Interviewer: The target is a methyltransferase domain-containing protein from Lactococcus: MLDIGCGEGYYLSRFQKEIAPKASNFYGMDISKLGIRMAAKKNPMIHWLVANFAKLPFKEKSVSTVLSMFAEYSVPEIDRILTDDGNIIIVRAANNHLIELKNIIYPEIHEKVKTSSIKTFPGFCVEQENFSYKVTIQSTEDLLSLLLMTPHYWKIKPEGIENLKKFESLEVTISIEIDLLKRQK

The starting binder is: GKNPLYIAAPVLFALLLLMNPEEQEEALENMGGSSLALIVLMLYKQVYYSDDPKKRKKYLAIFRKAVKEAAKKNPGFSKEDAEKLIDEVEKEFD

In silico complex, binder last:
């Protein structure tokens, strides 16, 4: 299994520990040398690589499962490295993902209903799973952690962060789209 | 931070969908109690809200396995509780 854009390896490490704790065929890659160094300290069972998604350091037809979570990817490179019976998992945020946090941080943002889509994979069948549910986050620390995972944290003004700190708990919407791809037979 | 098992659980669920039945059983046996509890809740919701009978049947098969494994790992959730929950869900979706 290869995770493209794995960052500090939190998700891939959790998946390895939860579903295949003895497996030796887990690979995580990211362009960040610091992120990869941190990932390697946390989980030495996984093969961590510093690499660009545009040039995957794998031979043709050598990877059986490719994961991309909130990250960029190259259709030609994934197609090249994926085995004939291989699977691709693309995880994306739906438009309303964490909308309650966004409204606190960006008080003039209006909710937008927008269909997001993956890049086209010629010769693949696509099956989509949608998960939408509400969760109460019961600490300011955990709310701030969720905020730091948004792609726009570095653009947030101090006032937005101070507004969020006023909440000891908040009900948030988790809304995720997952595309499962297999080669057409 | 302490994070988002709430994002990890949907992906763990997607991984289970790609596995054969034997791999699913091994994965569920290895899963921690908190992850397994969320997987059970998510499978319940996906079974309940799915309009596709083919997907519902697939989710239900994994749900049965997940609920039974949760009963082995959770002192507050007995084997009898698991069987009752499975029967209730299956009766609702004939």
């Amino acid at each position: 299994m290869l995770d493209i854009g794995c960052g500090e390896g939190y998700y891939l490490s959790r998946f390895q520990k939860e579903i295949a704790p003895k497996a030796s065929n887990f690979y995580g890659m990211d362009i960040s040398k610091l992120g990869i160094r941190m990932a390697a300290k946390k989980n030495p069972m996984i093969h961590w690589l510093v690499a660009n998604f545009a040039k995957l350091p794998f031979k043709e037809k050598s990877v059986s499962t490719v994961l991309s979570m909130f990250a960029e990817y190259s259709v030609p490179e994934i197609d090249r490295i994926l085995t004939d019976d291989g699977n691709i998992i693309i995880v994306r945020a739906a438009n309303n993902h964490l909308i309650e946090l966004k409204n606190i941080i960006y008080p003039e943002i209006h909710e937008k209903v927008k269909t997001s889509s993956i890049k086209t994979f010629p010769g693949f069948c696509v099956e989509q799973e949608n998960f939408s549910y509400k969760v109460t986050i019961q600490s300011t620390e955990d709310l701030l952690s969720l905020l730091l995972m948004t792609p726009h944290y570095w653009k947030i003004k101090p006032e937005g962060i101070e507004n969020l700190k006023k909440f000891e708990s908040l009900e948030v919407t988790i809304s995720i789209e997952i595309d499962l791809l297999k080669r057409q037979k | 931070g302490k994070n988002p098992l709430y994002i990890a659980a949907p992906v763990l669920f997607a991984l289970l969908l790609l596995m054969n039945p034997e791999e699913q059983e091994e994965a569920l046996e290895n899963m921690g109690g908190s992850s397994l509890a969320l997987i059970v809740l998510m499978l319940y919701k996906q079974v309940y809200y799915s309009d596709d009978p083919k997907k519902r049947k697939k989710y239900l098969a994994i749900f049965r396995k997940a609920v039974k494994e949760a009963a082995k790992k959770n002192p507050g959730f007995s084997k009898e509780d698991a069987e009752k929950l499975i029967d209730e869900v299956e009766k609702e979706f004939d």

Designer: All structures and binding effects here are predictions, not experimental findings.

Interviewer: Does the binder replacement N3V leave binding increased, decreased or unchanged?

Designer: Increased, by prediction, so this candidate becomes the reference, the design we build on and compare against. N3, in helix 1, has no lasting target contact, whereas valine rests against target I137 and L146. A nonpolar side chain probably suits that greasy patch better than an amide.

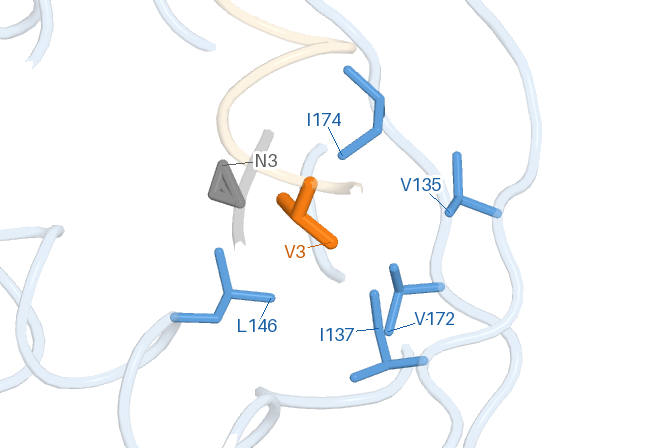
N3V near target I137 and L146, with the old binder overlaid on the new pose, the old side chain gray, the new orange and target residues blue. Dashes in these pictures mark polar contacts in a single prediction; the text follows the consensus of the predictions, so the two can differ.

Interviewer: How does binding shift, if at all, with P4M and L12M?

Designer: It shifts upward in the prediction, and both are kept. In helix 1, M4 retains proline's contacts with target Y10 and M149. Position 12 stays on target F15 while trading E18 for R14 and I19, and binder N30 gains hydrogen bonds to the target backbone. Flexible methionines may fit better, but neither can be credited alone.

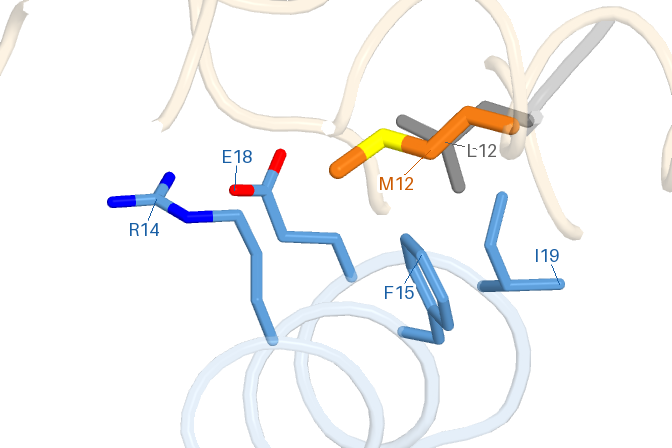
L12M with target R14, F15, E18 and I19.

Interviewer: How would binding shift if the binder took on L5I and L17P?

Designer: It is predicted to weaken greatly, so the reference stands. Position 5 touches target R14 either way, but P17 loses leucine's contact with target E129. Binder M12's neighbours in the interface also suffer: L15, Q46 and Y59 lose contacts, although K55 gains salt bridges. Proline may distort the end of helix 1, but its effect is not isolated.

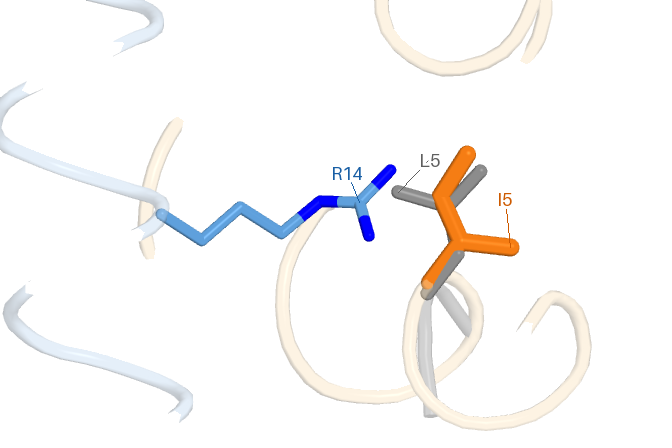
L5I beside target R14.

Interviewer: How does F13G compare with the reference in affinity?

Designer: Its predicted affinity falls short, so F13 stays. Glycine removes the ring lying against target F131, and binder L17 loses target E129. Lost packing and a more flexible helix 1 could both contribute.

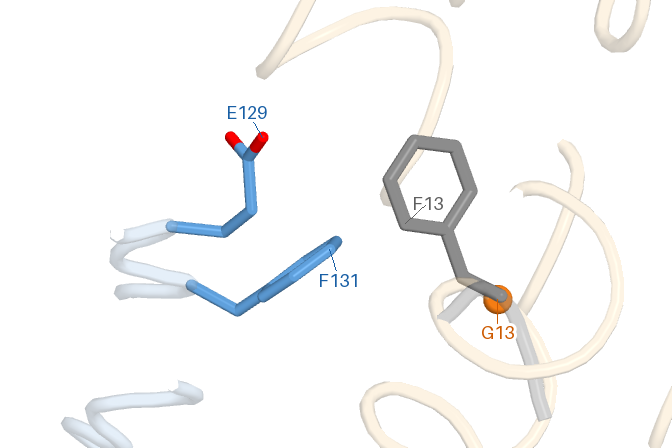
F13G with target E129 and F131.

Interviewer: True or false: with L15M, the binder no longer binds as well as the reference.

Designer: False; it is predicted to bind better, and M15 is kept. This helix 1 position still touches target M1 and F15 but loses I89. With no contact gained, the improvement has no evident explanation.

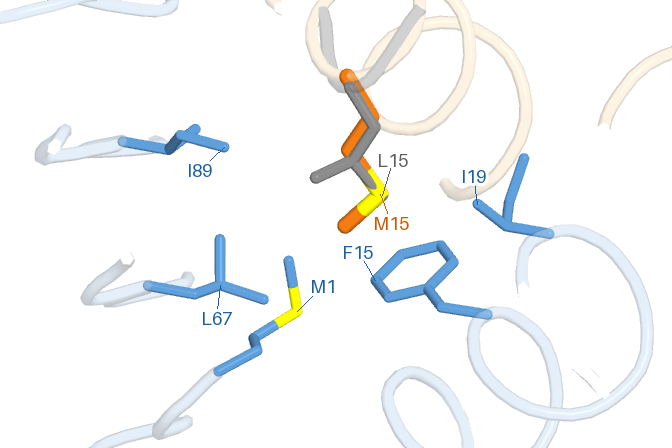
L15M among target M1, F15 and I89.

Interviewer: How would you classify the effect of I7M with F13Y?

Designer: Predicted binding is sharply decreased, and both are dropped. In helix 1, M7 keeps isoleucine's contacts with target Y11, F70 and I176 and adds H97. Y13 stays on target F131 and adds E129. Binder L18 and Y59 lose contacts, so the new side chains may disturb the surrounding fit.

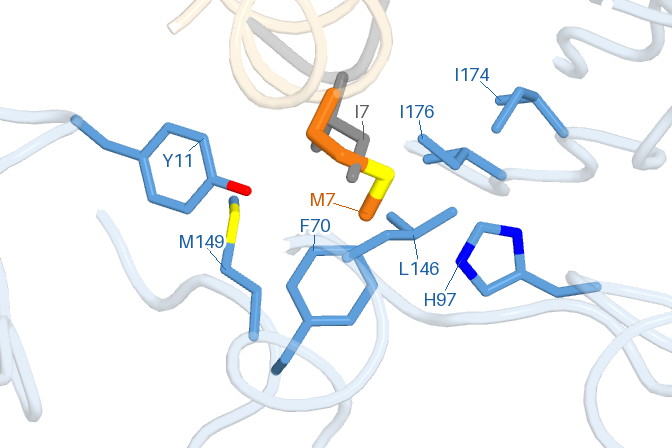
I7M among target Y11, F70, H97 and I176.

Interviewer: Does binding shift with I7L and K55T?

Designer: It shifts far downward in the prediction, so neither is kept. L7 retains target Y11 but exchanges F70 and I176 for M149 and I174. In helix 4, T55 loses lysine's hydrogen bond to the backbone of target Q128. Either change could be responsible.

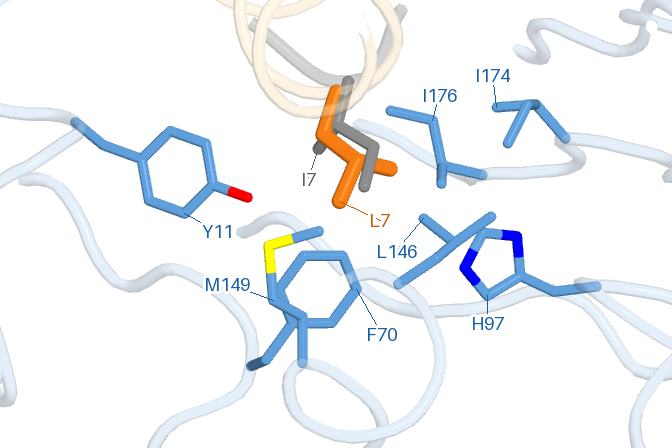
I7L among target Y11, F70, M149, I174 and I176.

Interviewer: What would happen to binding with A27L?

Designer: It is expected to weaken greatly, so A27 stays. Both side chains reach target I19 from helix 2, but with leucine, binder Y6 loses target I174 and binder A8 loses target Y11. The extra bulk may nudge helix 1 out of place.

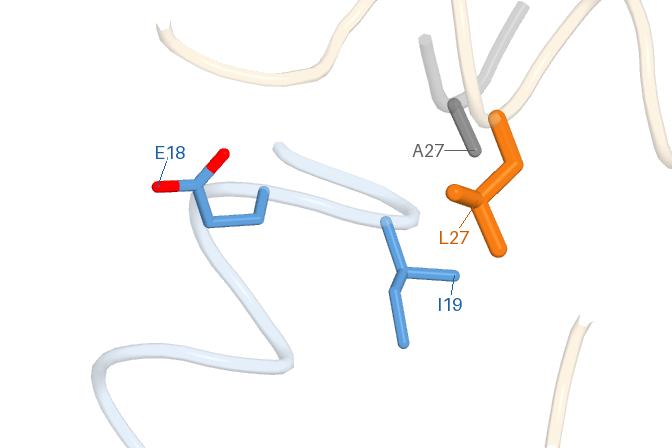
A27L beside target E18 and I19.

Interviewer: How does the candidate with P10L and Q46K compare?

Designer: It outperforms the reference in predicted affinity and takes its place. In helix 1, P10 touches only target F131, while leucine also reaches Y133 and I176. In helix 3, K46 keeps glutamine's contact with target F131, adding a salt bridge to E129 and a hydrogen bond to the N130 backbone. Both fuller packing and charge pairing plausibly help.

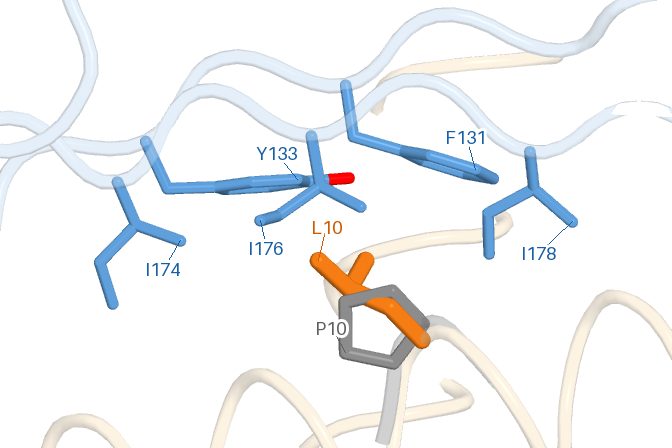
P10L with target F131, Y133 and I176.

Interviewer: True or false: G1S makes the binder bind less well.

Designer: False; it is predicted to bind about as well, and the reference is retained. Glycine at the binder's tip has no stable partner, and serine only grazes target M149.

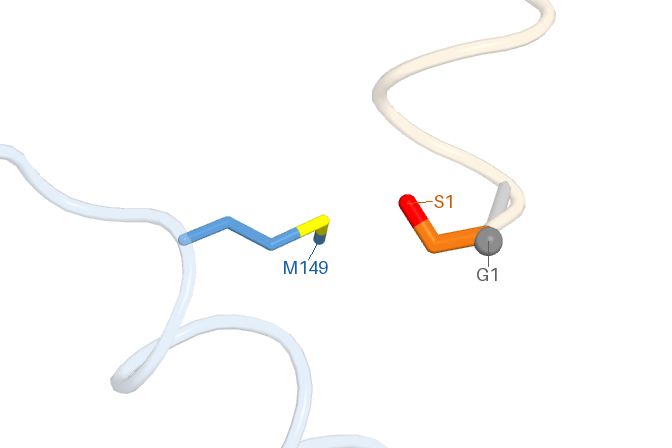
G1S near target M149.

Interviewer: Is binding increased, decreased or unchanged with V3N and I7L?

Designer: Decreased, by prediction, so both are set aside. V3 sits against target L98, L146 and I174, whereas asparagine merely brushes Y133. L7 keeps target Y11 and F70 but swaps I176 for M69. Losing valine's packing is a likely cost, given the earlier N3V result, though I7L may contribute.

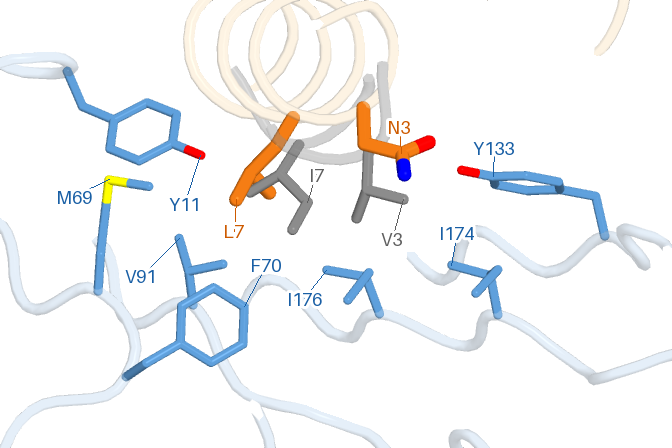
I7L and V3N with target Y11, M69, F70, Y133 and I174.

Interviewer: Which way, if any, does binding shift with I7Y?

Designer: Steeply downward in the prediction, so I7 stays. Tyrosine keeps isoleucine's partners, adds target M149 and hydrogen-bonds to target H97. However, binder K2, L10 and V11 lose contacts, suggesting that the ring is too large to fit without displacing helix 1.

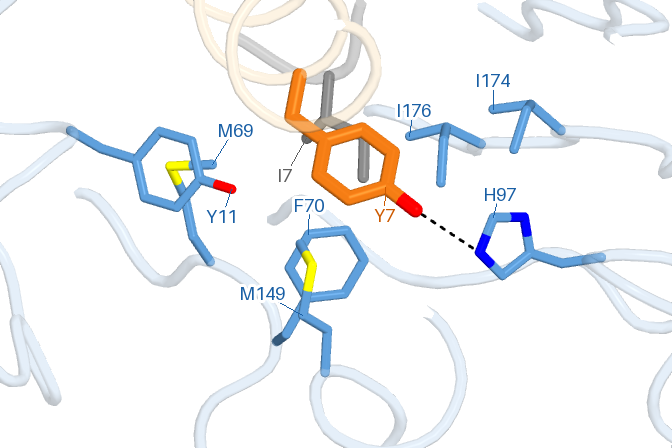
I7Y among target Y11, F70, H97, M149 and I176.

Interviewer: How would binding respond to G1S with M42A?

Designer: It is predicted to strengthen, and both carry forward. S1 only skims target Y10 and M149. In helix 3, M42 lies against target Y133, which alanine hardly reaches. Since G1S alone changes little, M42A probably drives the gain, perhaps by relieving crowding around that ring.

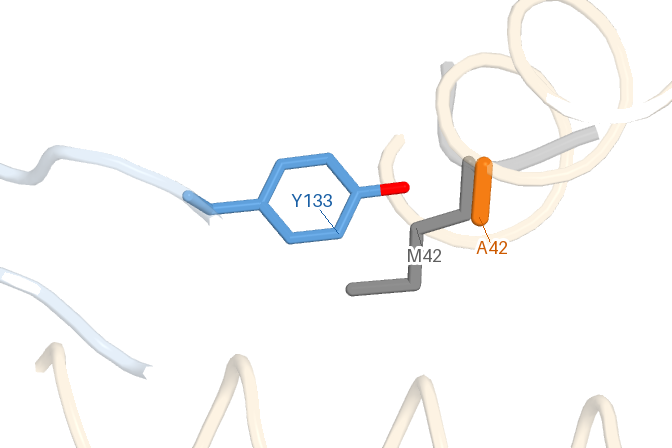
M42A beside target Y133.

Interviewer: How does L5D with G33A compare in affinity?

Designer: It closely matches the reference in the prediction and is not adopted. L5 only brushes target Y10 and R14, while aspartate makes a hydrogen bond to the former and a salt bridge to the latter. Position 33, in helix 3, has no lasting contact either way. The cost of drawing polar groups out of water may cancel the new bonds.

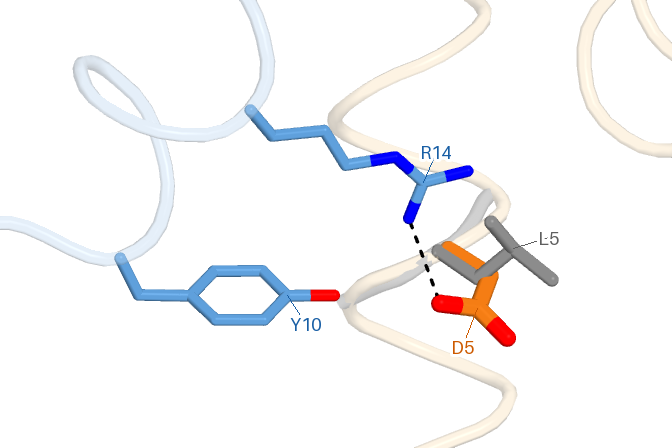
L5D with target Y10 and R14.

Interviewer: True or false: K45N weakens binding.

Designer: False; computed binding is about the same, and K45 stays. Lysine leans on target Y133 from helix 3, and the shorter asparagine scarcely reaches it, so that contact seems to matter little.

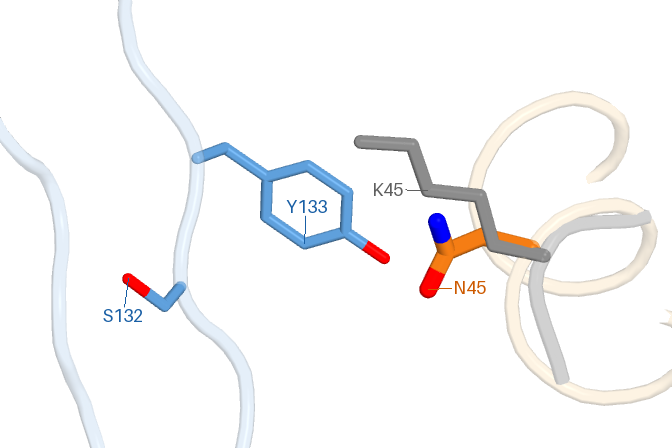
K45N near target S132 and Y133.

Interviewer: How would you classify L5D with S35T?

Designer: Predicted binding is essentially unchanged, so neither is kept. D5 again bonds to target Y10 and R14. In helix 3, T35 preserves serine's hydrogen bond to target E18 and adds one to R14. These bonds may simply replace those made with water.

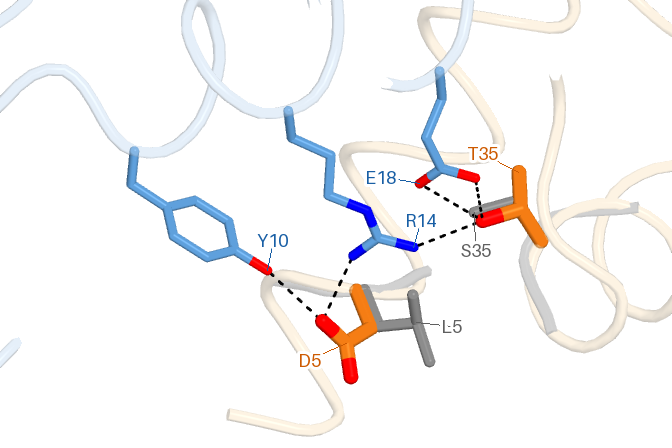
S35T and L5D with target Y10, R14 and E18.

Interviewer: How does binding shift, if at all, with L5D and G32K?

Designer: It doesn't shift appreciably in the prediction, and the reference stands. D5 makes the same bonds. In the loop, K32 keeps glycine's backbone hydrogen bond to target E18 and rests against that residue, but brings a positive charge near target R14. Gains and costs may balance.

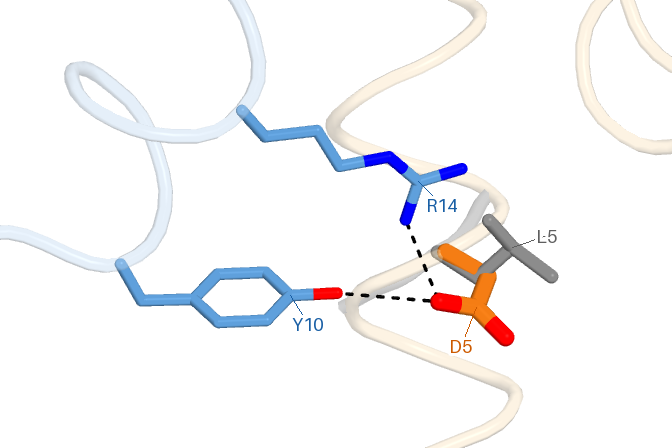
L5D beside target Y10 and R14.

Interviewer: Which design comes out best overall?

Designer: The one carrying G1S, N3V, P4M, P10L, L12M, L15M, M42A and Q46K. It is predicted to bind far better than the start, with a confidently modelled interface.

Its sequence is: SKVMLYIAALVMFAMLLLMNPEEQEEALENMGGSSLALIVLALYKKVYYSDDPKKRKKYLAIFRKAVKEAAKKNPGFSKEDAEKLIDEVEKEFD

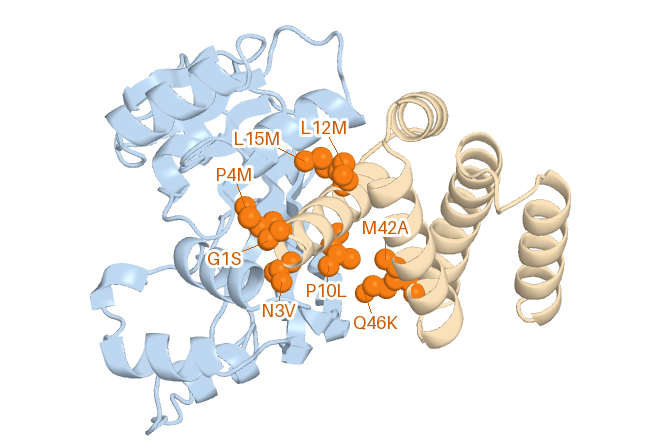
The final complex, with the target pale blue, the binder pale orange and side chains that differ from the start as orange spheres.

Interviewer: What does this target want from a binder?

Designer: The predictions favor a well-fitted hydrophobic face on helix 1. That means a compact nonpolar V3 against target L98, L146 and I174, branched I7 against target Y11 and F70, and L10 and aromatic F13 around target F131. Flexible methionines suit position 4, near target Y10 and M149, and positions 12 and 15, around target F15. Binder Y6, V11 and L18 also pack along this face, though no candidate varies them.

Around that face, they favor small side chains at binder positions 27 and 42, facing target I19 and Y133. The best design also pairs its K46 with target E129, a change seen only alongside P10L, and hydrogen-bonds to target E18 through M31, G32 and S35.

They argue against tyrosine at 7, glycine at 13 and leucine at 27, and less certainly against other replacements at 7, proline at 17 or threonine at 55. Extra polar bonds to target Y10 and R14 bring no clear predicted gain, so fit appears to matter more than added contacts.